Client: A phenylalanine sits on a loop between short helices in my target, a PhnB-like domain-containing protein from Dyadobacter.

The target sequence is MAIYPFLTFNGNCKEAMRFYQSCFGGELQFTLLGDTPGGGQFPREIRQLVLHASLVSEHVRLFASDLGSEEGVASGNSISLWISIAAPEQLQSVFRKLAQKGEITAPLSPGVLEGQWATLTDRYAVQWIFSATSNQPS

The starting minibinder is GPRRRRLFLELVRTLLKFAREQRRAGSDALEIDRFEIDAENNLDLQAAFNFDGRPIPFYIHIRRLTDAERDELRRLYAEARA

Modelled complex:
Amino acid sequence: MAIYPFLTFNGNCKEAMRFYQSCFGGELQFTLLGDTPGGGQFPREIRQLVLHASLVSEHVRLFASDLGSEEGVASGNSISLWISIAAPEQLQSVFRKLAQKGEITAPLSPGVLEGQWATLTDRYAVQWIFSATSNQPS
Amino acid sequence: GPRRRRLFLELVRTLLKFAREQRRAGSDALEIDRFEIDAENNLDLQAAFNFDGRPIPFYIHIRRLTDAERDELRRLYAEARA
């Protein structure tokens, strides 16, 4: 049994997942509709849609698509992604990168090393919680 | 929005026509697992591309199809299953 975030984008999934790769590192894979068997015959704007994307790293496992609901992301702010990074320099680097063109909602402070949180909403409106502990509460 | 809705309608049309072509060719490159339109004309399409020996599942939801859109998509789906 596993639960993973699955993000829906409005045609910019490739750009967003490349941004997350620049923040977290990891192995990024895409399957475009145009890359499927026979998909080369699809209209250009359909061929460019991301059927499925994955970014896998030690810290984050993210999935995404341009498909799904035609309404796109309509939800407000009820879900945040929690990332725990034990190494202070790495935590600071990832937080700064992810915050670019976004909004910091709780700043990264020395108290993070003692269990406080840092939070942000990124440029794609995804909410993040950062902690320094390597273990999540059980 | 209206642009994404138009794109998704064209996407569903494209996928249903492609599914018909693949079935007639004896191919399972695209398998449609669910095609339902409810009483409020909301579409739930669930499918998978079979790619490199593995299915890649996806879904498409379109709300409040017009009666003309509903009838068209049902016809295309029926043709894809024939």

Consultant: That is the target's Phe42, part of a hydrophobic patch with Leu33, Ile46 and Leu51. The binder's first helix and sheet cover this patch and reach the target's acidic loop, Asp66 to Gly72. All structures and outcomes here are computed, not measured.

Client: What happens to binding in the binder's His61Arg variant?

Consultant: It likely goes up, so Arg61 is kept. Either residue, on the third strand, makes backbone hydrogen bonds with the target's Gly68 and Glu70. Packing against target Ser69 disappears, so the contacts don't explain the gain.

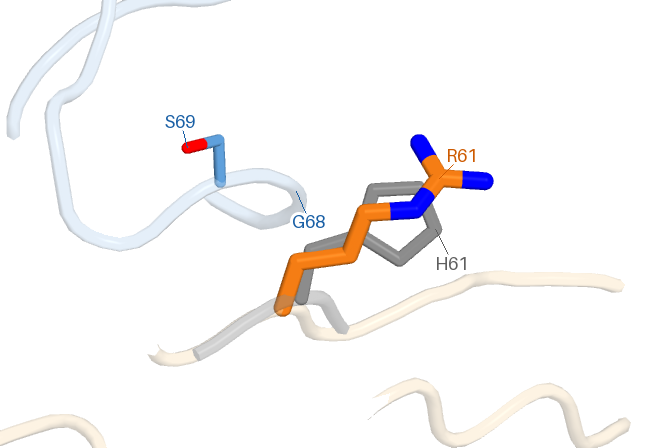
His61Arg near target Gly68 and Ser69, with the old side chain gray, the new one orange and target residues blue. The close-ups each come from a single predicted structure, whose polar contacts are dashed; some don't hold up in repeat predictions, and the text doesn't count them.

Client: Briefly: Leu7Met, Tyr59Gln and Arg63Ser, and binding?

Consultant: Together they are predicted to impair it. Helix position 7 loses the target's Leu49, Gln59 stops resting against target Gly68, and loop position 63 gives up a salt bridge to target Glu71. Any of these could contribute.

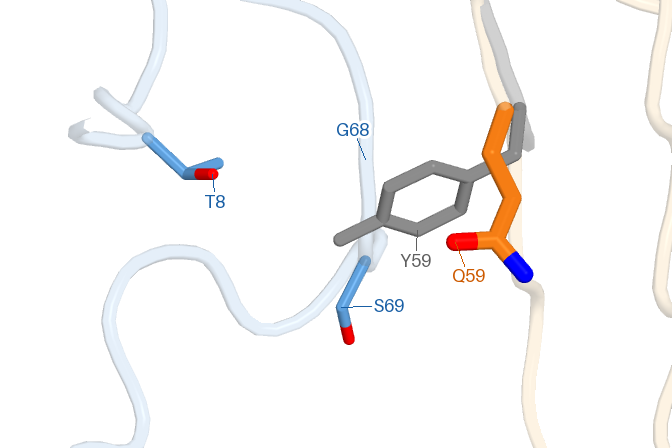
Tyr59Gln beside target Thr8, Gly68 and Ser69.

Client: Should a variant with Glu10Gln, Tyr59Phe and Arg61His bind worse than the best design so far?

Consultant: Yes, it is expected to. Helix position 10 trades the target's Ile46 for a hydrogen bond to Glu45, while Phe59 keeps tyrosine's contacts. Undoing the favorable change at 61 plausibly contributes.

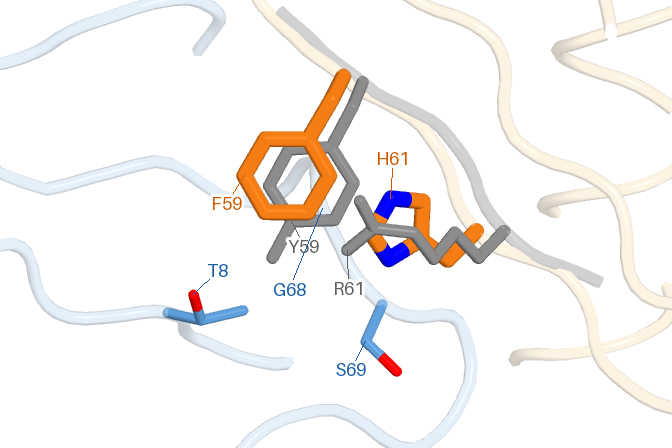
Arg61His and Tyr59Phe near target Thr8, Gly68 and Ser69.

Client: If Tyr59Phe alone were built, would it beat the best design so far?

Consultant: Probably not; they are predicted to be even. Both residues touch the target's Gly68 and bond to its backbone, so the hydroxyl seems dispensable. Tyr59 stays.

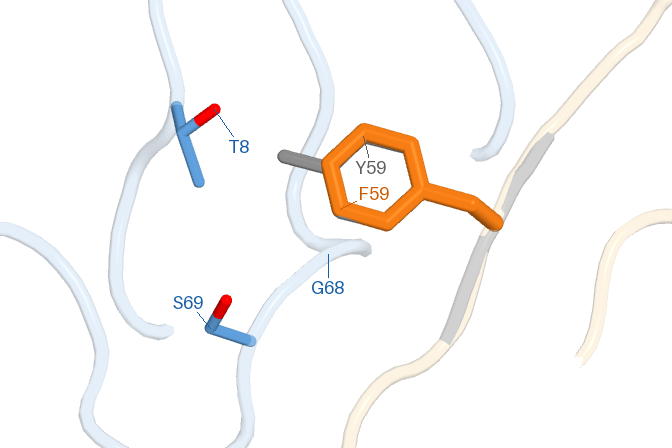
Tyr59Phe beside target Thr8, Gly68 and Ser69.

Client: Is Leu7Met with Phe49Glu an improvement or a regression?

Consultant: A large predicted regression. Met7 keeps leucine's partners, but position 49, on the second strand, loses the target's Leu33 and Phe42. Burying a charge in that hydrophobic patch is probably costly, though the change isn't isolated.

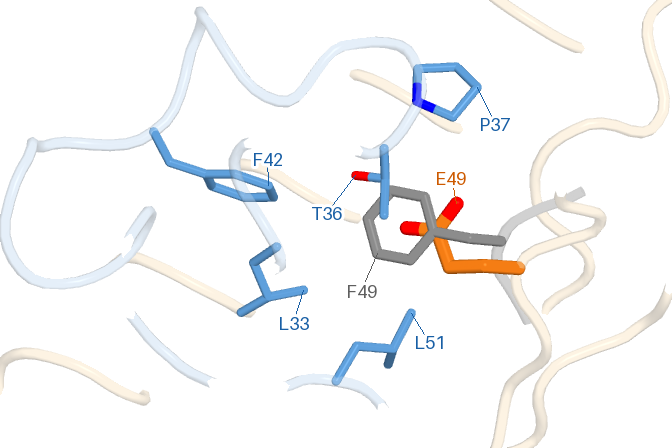
Phe49Glu among target Leu33, Thr36, Pro37, Phe42 and Leu51.

Client: What happens to binding with Arg4Phe, Phe58Leu and Arg61Tyr?

Consultant: It is predicted to fall sharply. Arg4, on the helix, donates hydrogen bonds to the target's backbone at Asp66, Ser69 and Glu70, which a phenyl ring cannot do. Binder positions 58 and 61 keep their partners, so losing Arg4 is the likeliest cause.

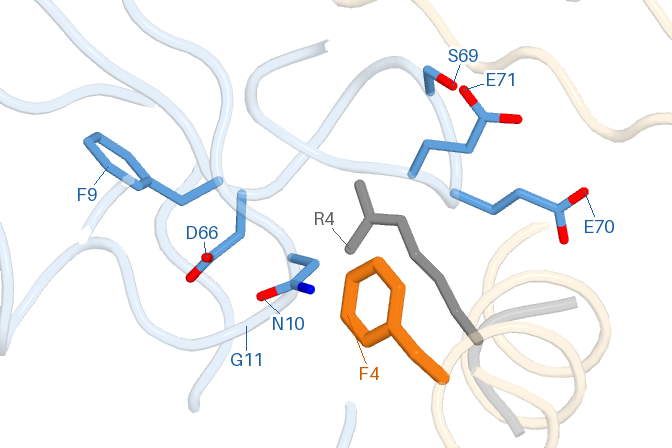
Arg4Phe near target Asn10, Asp66, Ser69 and Glu70.

Client: In short, what does Ile60Tyr do to binding?

Consultant: It impairs predicted binding. The tyrosine reaches from the third strand to the target's Leu67 through Glu70, but the binder's Arg4 loses its hydrogen bonds to that loop. The ring may displace a more valuable interaction than it adds.

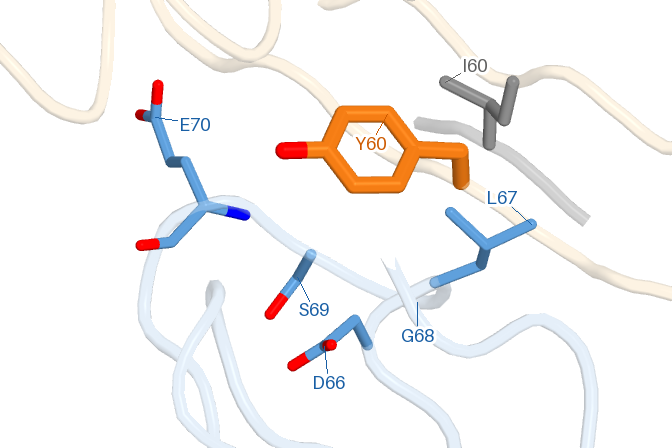
Ile60Tyr beside target Asp66 through Glu70.

Client: Should Phe8Val bind worse than the best design so far?

Consultant: Yes, far worse in the model. The helix's Phe8 lies against the target's Leu67, Ser69 and Glu70, whereas valine only grazes the loop. It seems too short to fill that space.

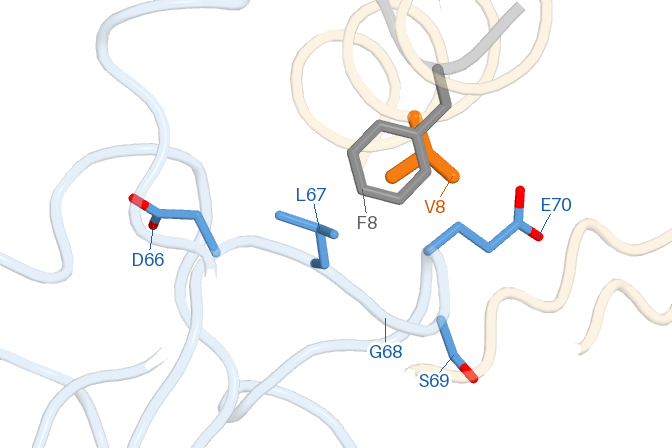
Phe8Val beside target Asp66 through Glu70.

Client: Would a variant with Arg4Asn, Arg5Glu and Thr14Asp beat the best design so far?

Consultant: Probably not; it is predicted to fall far short. Binder positions 4 and 5 let go of the target, and Asp14 shifts from the target's Phe42 and Ile46 to Pro43. Each change makes the helix more negative, which probably suits this acidic site poorly.

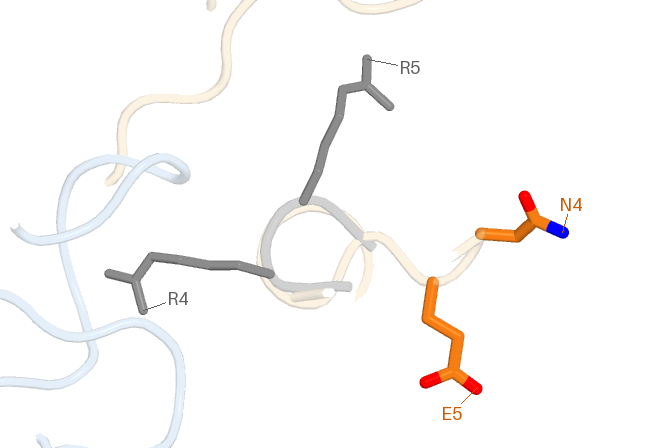
Arg4Asn and Arg5Glu, with the old binder laid onto the new pose.

Client: Are Phe18Ile, Phe49Trp and Arg63Ser together an improvement or a regression?

Consultant: A predicted improvement, and all are carried forward. On the helix, Ile18 adds the target's Gln41. The larger Trp49 reaches target Pro37, and Ser63 replaces the salt bridge to target Glu71 with a hydrogen bond. No single change can take the credit.

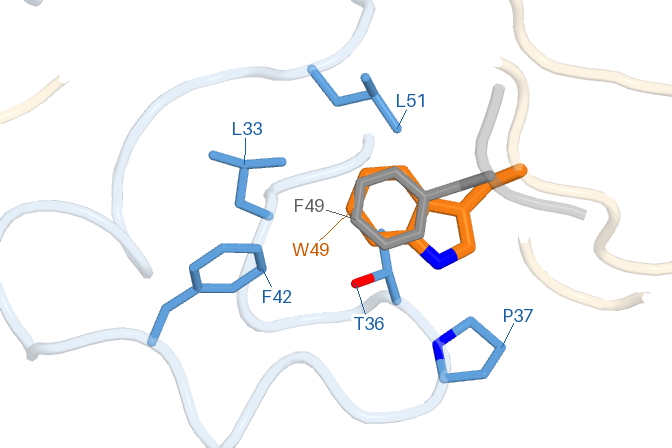
Phe49Trp among target Leu33, Thr36, Pro37, Phe42 and Leu51.

Client: What happens to binding with Phe8Lys, Gln22Met and Ile60Val?

Consultant: It is expected to drop steeply. Lys8 hardly meets the target's loop, Met22 loses a hydrogen bond from the helix to target Pro37, and Val60 leaves target Leu67. This fits a need for the ring at 8, though the other losses may matter.

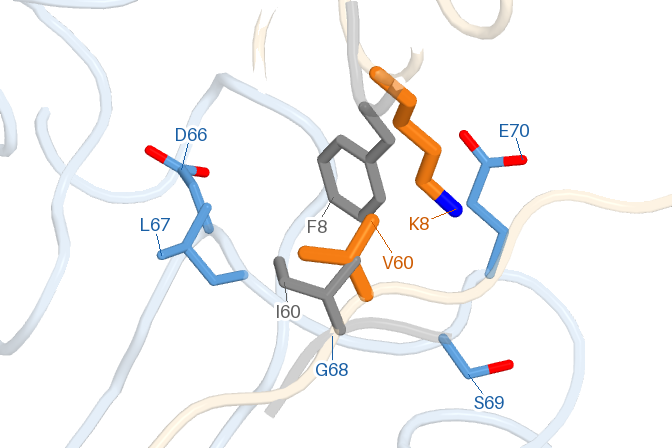
Phe8Lys and Ile60Val near target Asp66 through Glu70.

Client: Briefly, what about Leu7Pro, Phe8Ile and Ile18Thr?

Consultant: They severely impair predicted binding. The binder cannot be placed reliably, so there are no contacts to interpret. Proline may disrupt the helix, and the ring at 8 is gone again.

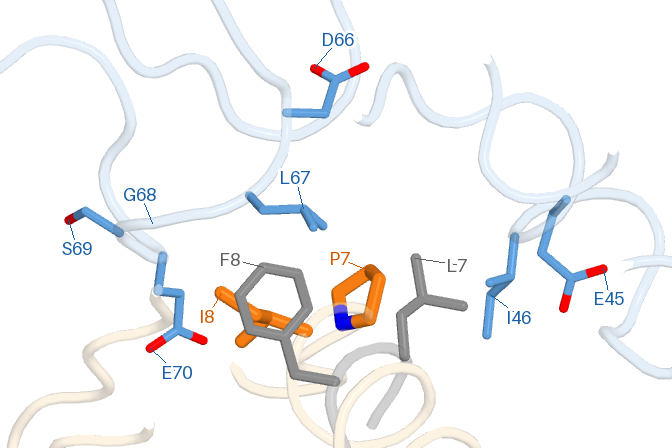
Phe8Ile and Leu7Pro with target Glu45, Ile46 and Asp66 through Glu70.

Client: Should the variant with Leu7Met, Leu15Phe and Ile60Val bind worse than the best design so far?

Consultant: Yes, that is the prediction. Met7 adds the target's Leu49, but Val60 loses target Leu67, and helix position 15 still only brushes target Phe42. Shortening position 60 may leave a gap, though the cause is unresolved.

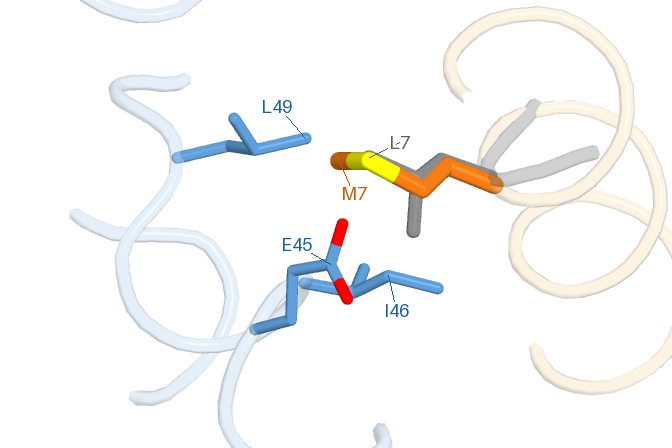
Leu7Met beside target Glu45, Ile46 and Leu49.

Client: If Trp49Phe were built, would it come out ahead?

Consultant: Probably not; they are modelled as even, and Trp49 stays. Phenylalanine loses the target's Leu33 and Phe42 but holds Thr36, Pro37 and Leu51. Either ring seems adequate, so the earlier gain may owe more to Ile18 or Ser63.

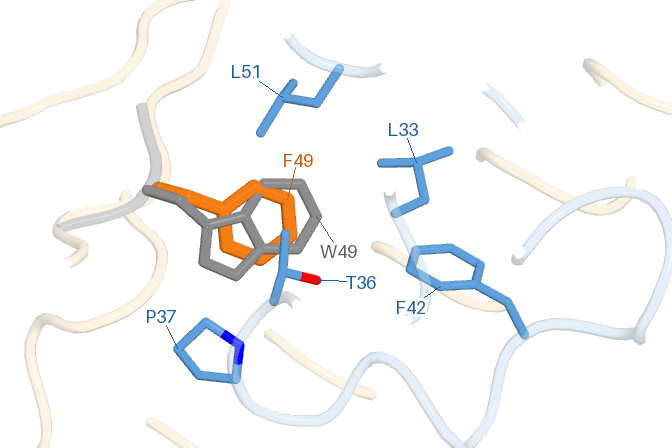
Trp49Phe among target Leu33, Thr36, Pro37, Phe42 and Leu51.

Client: Are Leu7Phe, Thr14Leu and Phe51Lys together an improvement or a regression?

Consultant: A large computed regression. On the second strand, Phe51 covers the target's Thr31, Thr36 and Pro37, while lysine finds no lasting partner, perhaps because its charge suits that surface poorly. Binder positions 7 and 14 also lose target Ile46 and Gln41, respectively.

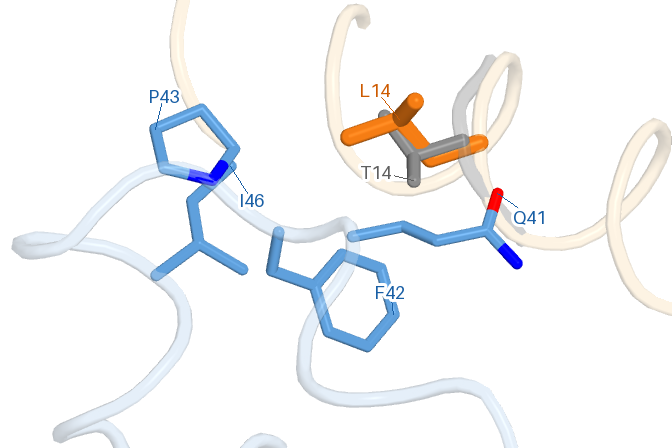
Thr14Leu near target Gln41, Phe42, Pro43 and Ile46.

Client: What happens to binding with Pro55Thr and Ser63Gly?

Consultant: It is predicted to go up, and both are kept. Position 55, on the third strand, stays off the target, and Gly63 drops the hydrogen bond to target Glu71. The binder's Arg54 gains one to target Thr31, so removing the neighboring proline may let the strand adjust, though neither change is isolated.

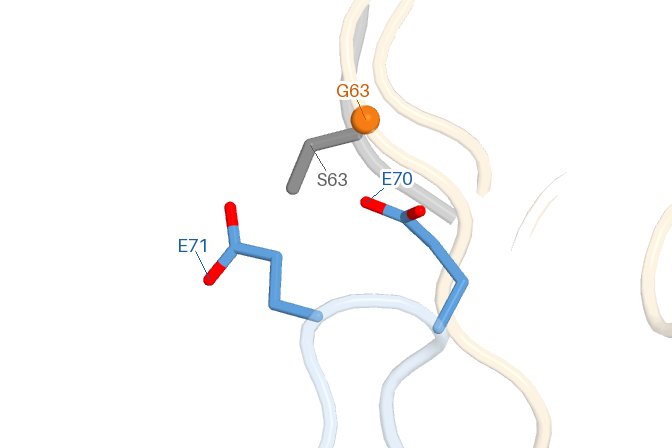
Ser63Gly beside target Glu70 and Glu71.

Client: Briefly: Tyr59His with Arg61Asn, and binding?

Consultant: No clear effect is predicted, so neither is adopted. The backbone hydrogen bonds to the target's Gly68 and Glu70 persist, which may explain the tolerance.

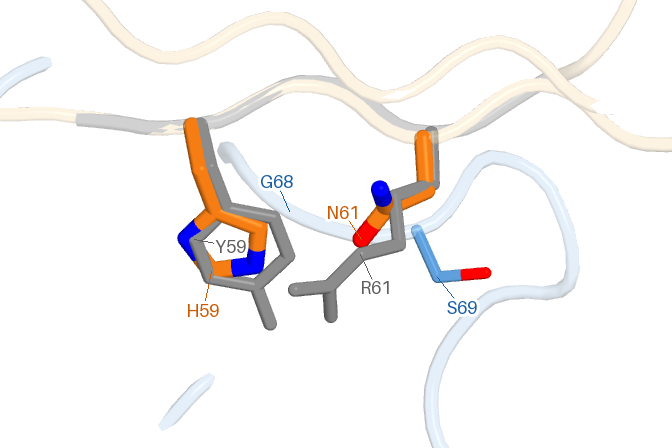
Arg61Asn and Tyr59His near target Gly68 and Ser69.

Client: Which design is best overall?

Consultant: The one carrying Phe18Ile, Phe49Trp, Pro55Thr, His61Arg and Arg63Gly, which is predicted to bind far better than the start.

Its sequence is GPRRRRLFLELVRTLLKIAREQRRAGSDALEIDRFEIDAENNLDLQAAWNFDGRTIPFYIRIGRLTDAERDELRRLYAEARA

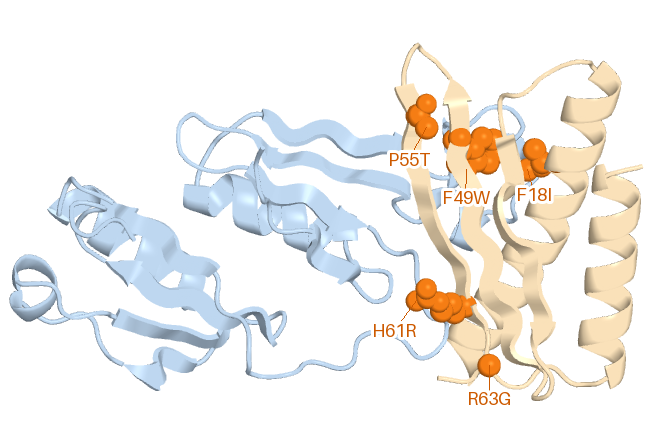
The final complex, with the target pale blue, the binder pale orange and side chains that differ from the start as orange spheres.

Client: What does this target want from a binder?

Consultant: At the target's acidic loop, the predictions favor Arg4 for hydrogen bonds to the backbone and Phe8 for packing, with the cleanest evidence for Phe8. Binder positions 59 and 61 pair with that loop through their backbones and accept some variety, although arginine beats histidine at 61. Isoleucine suits position 60.

Over the hydrophobic patch and its rim, they favor a binder with tryptophan or phenylalanine at 49 and, judging from combined changes, Phe51, Leu7, Thr14 and Ile18, along with the Thr55 and Gly63 pairing at the edges. They argue against shrinking position 8 or putting tyrosine at 60. Less directly, they discourage replacing Arg4, placing charges at 49 or 51, and adding proline or negative charge to the helix's binding face.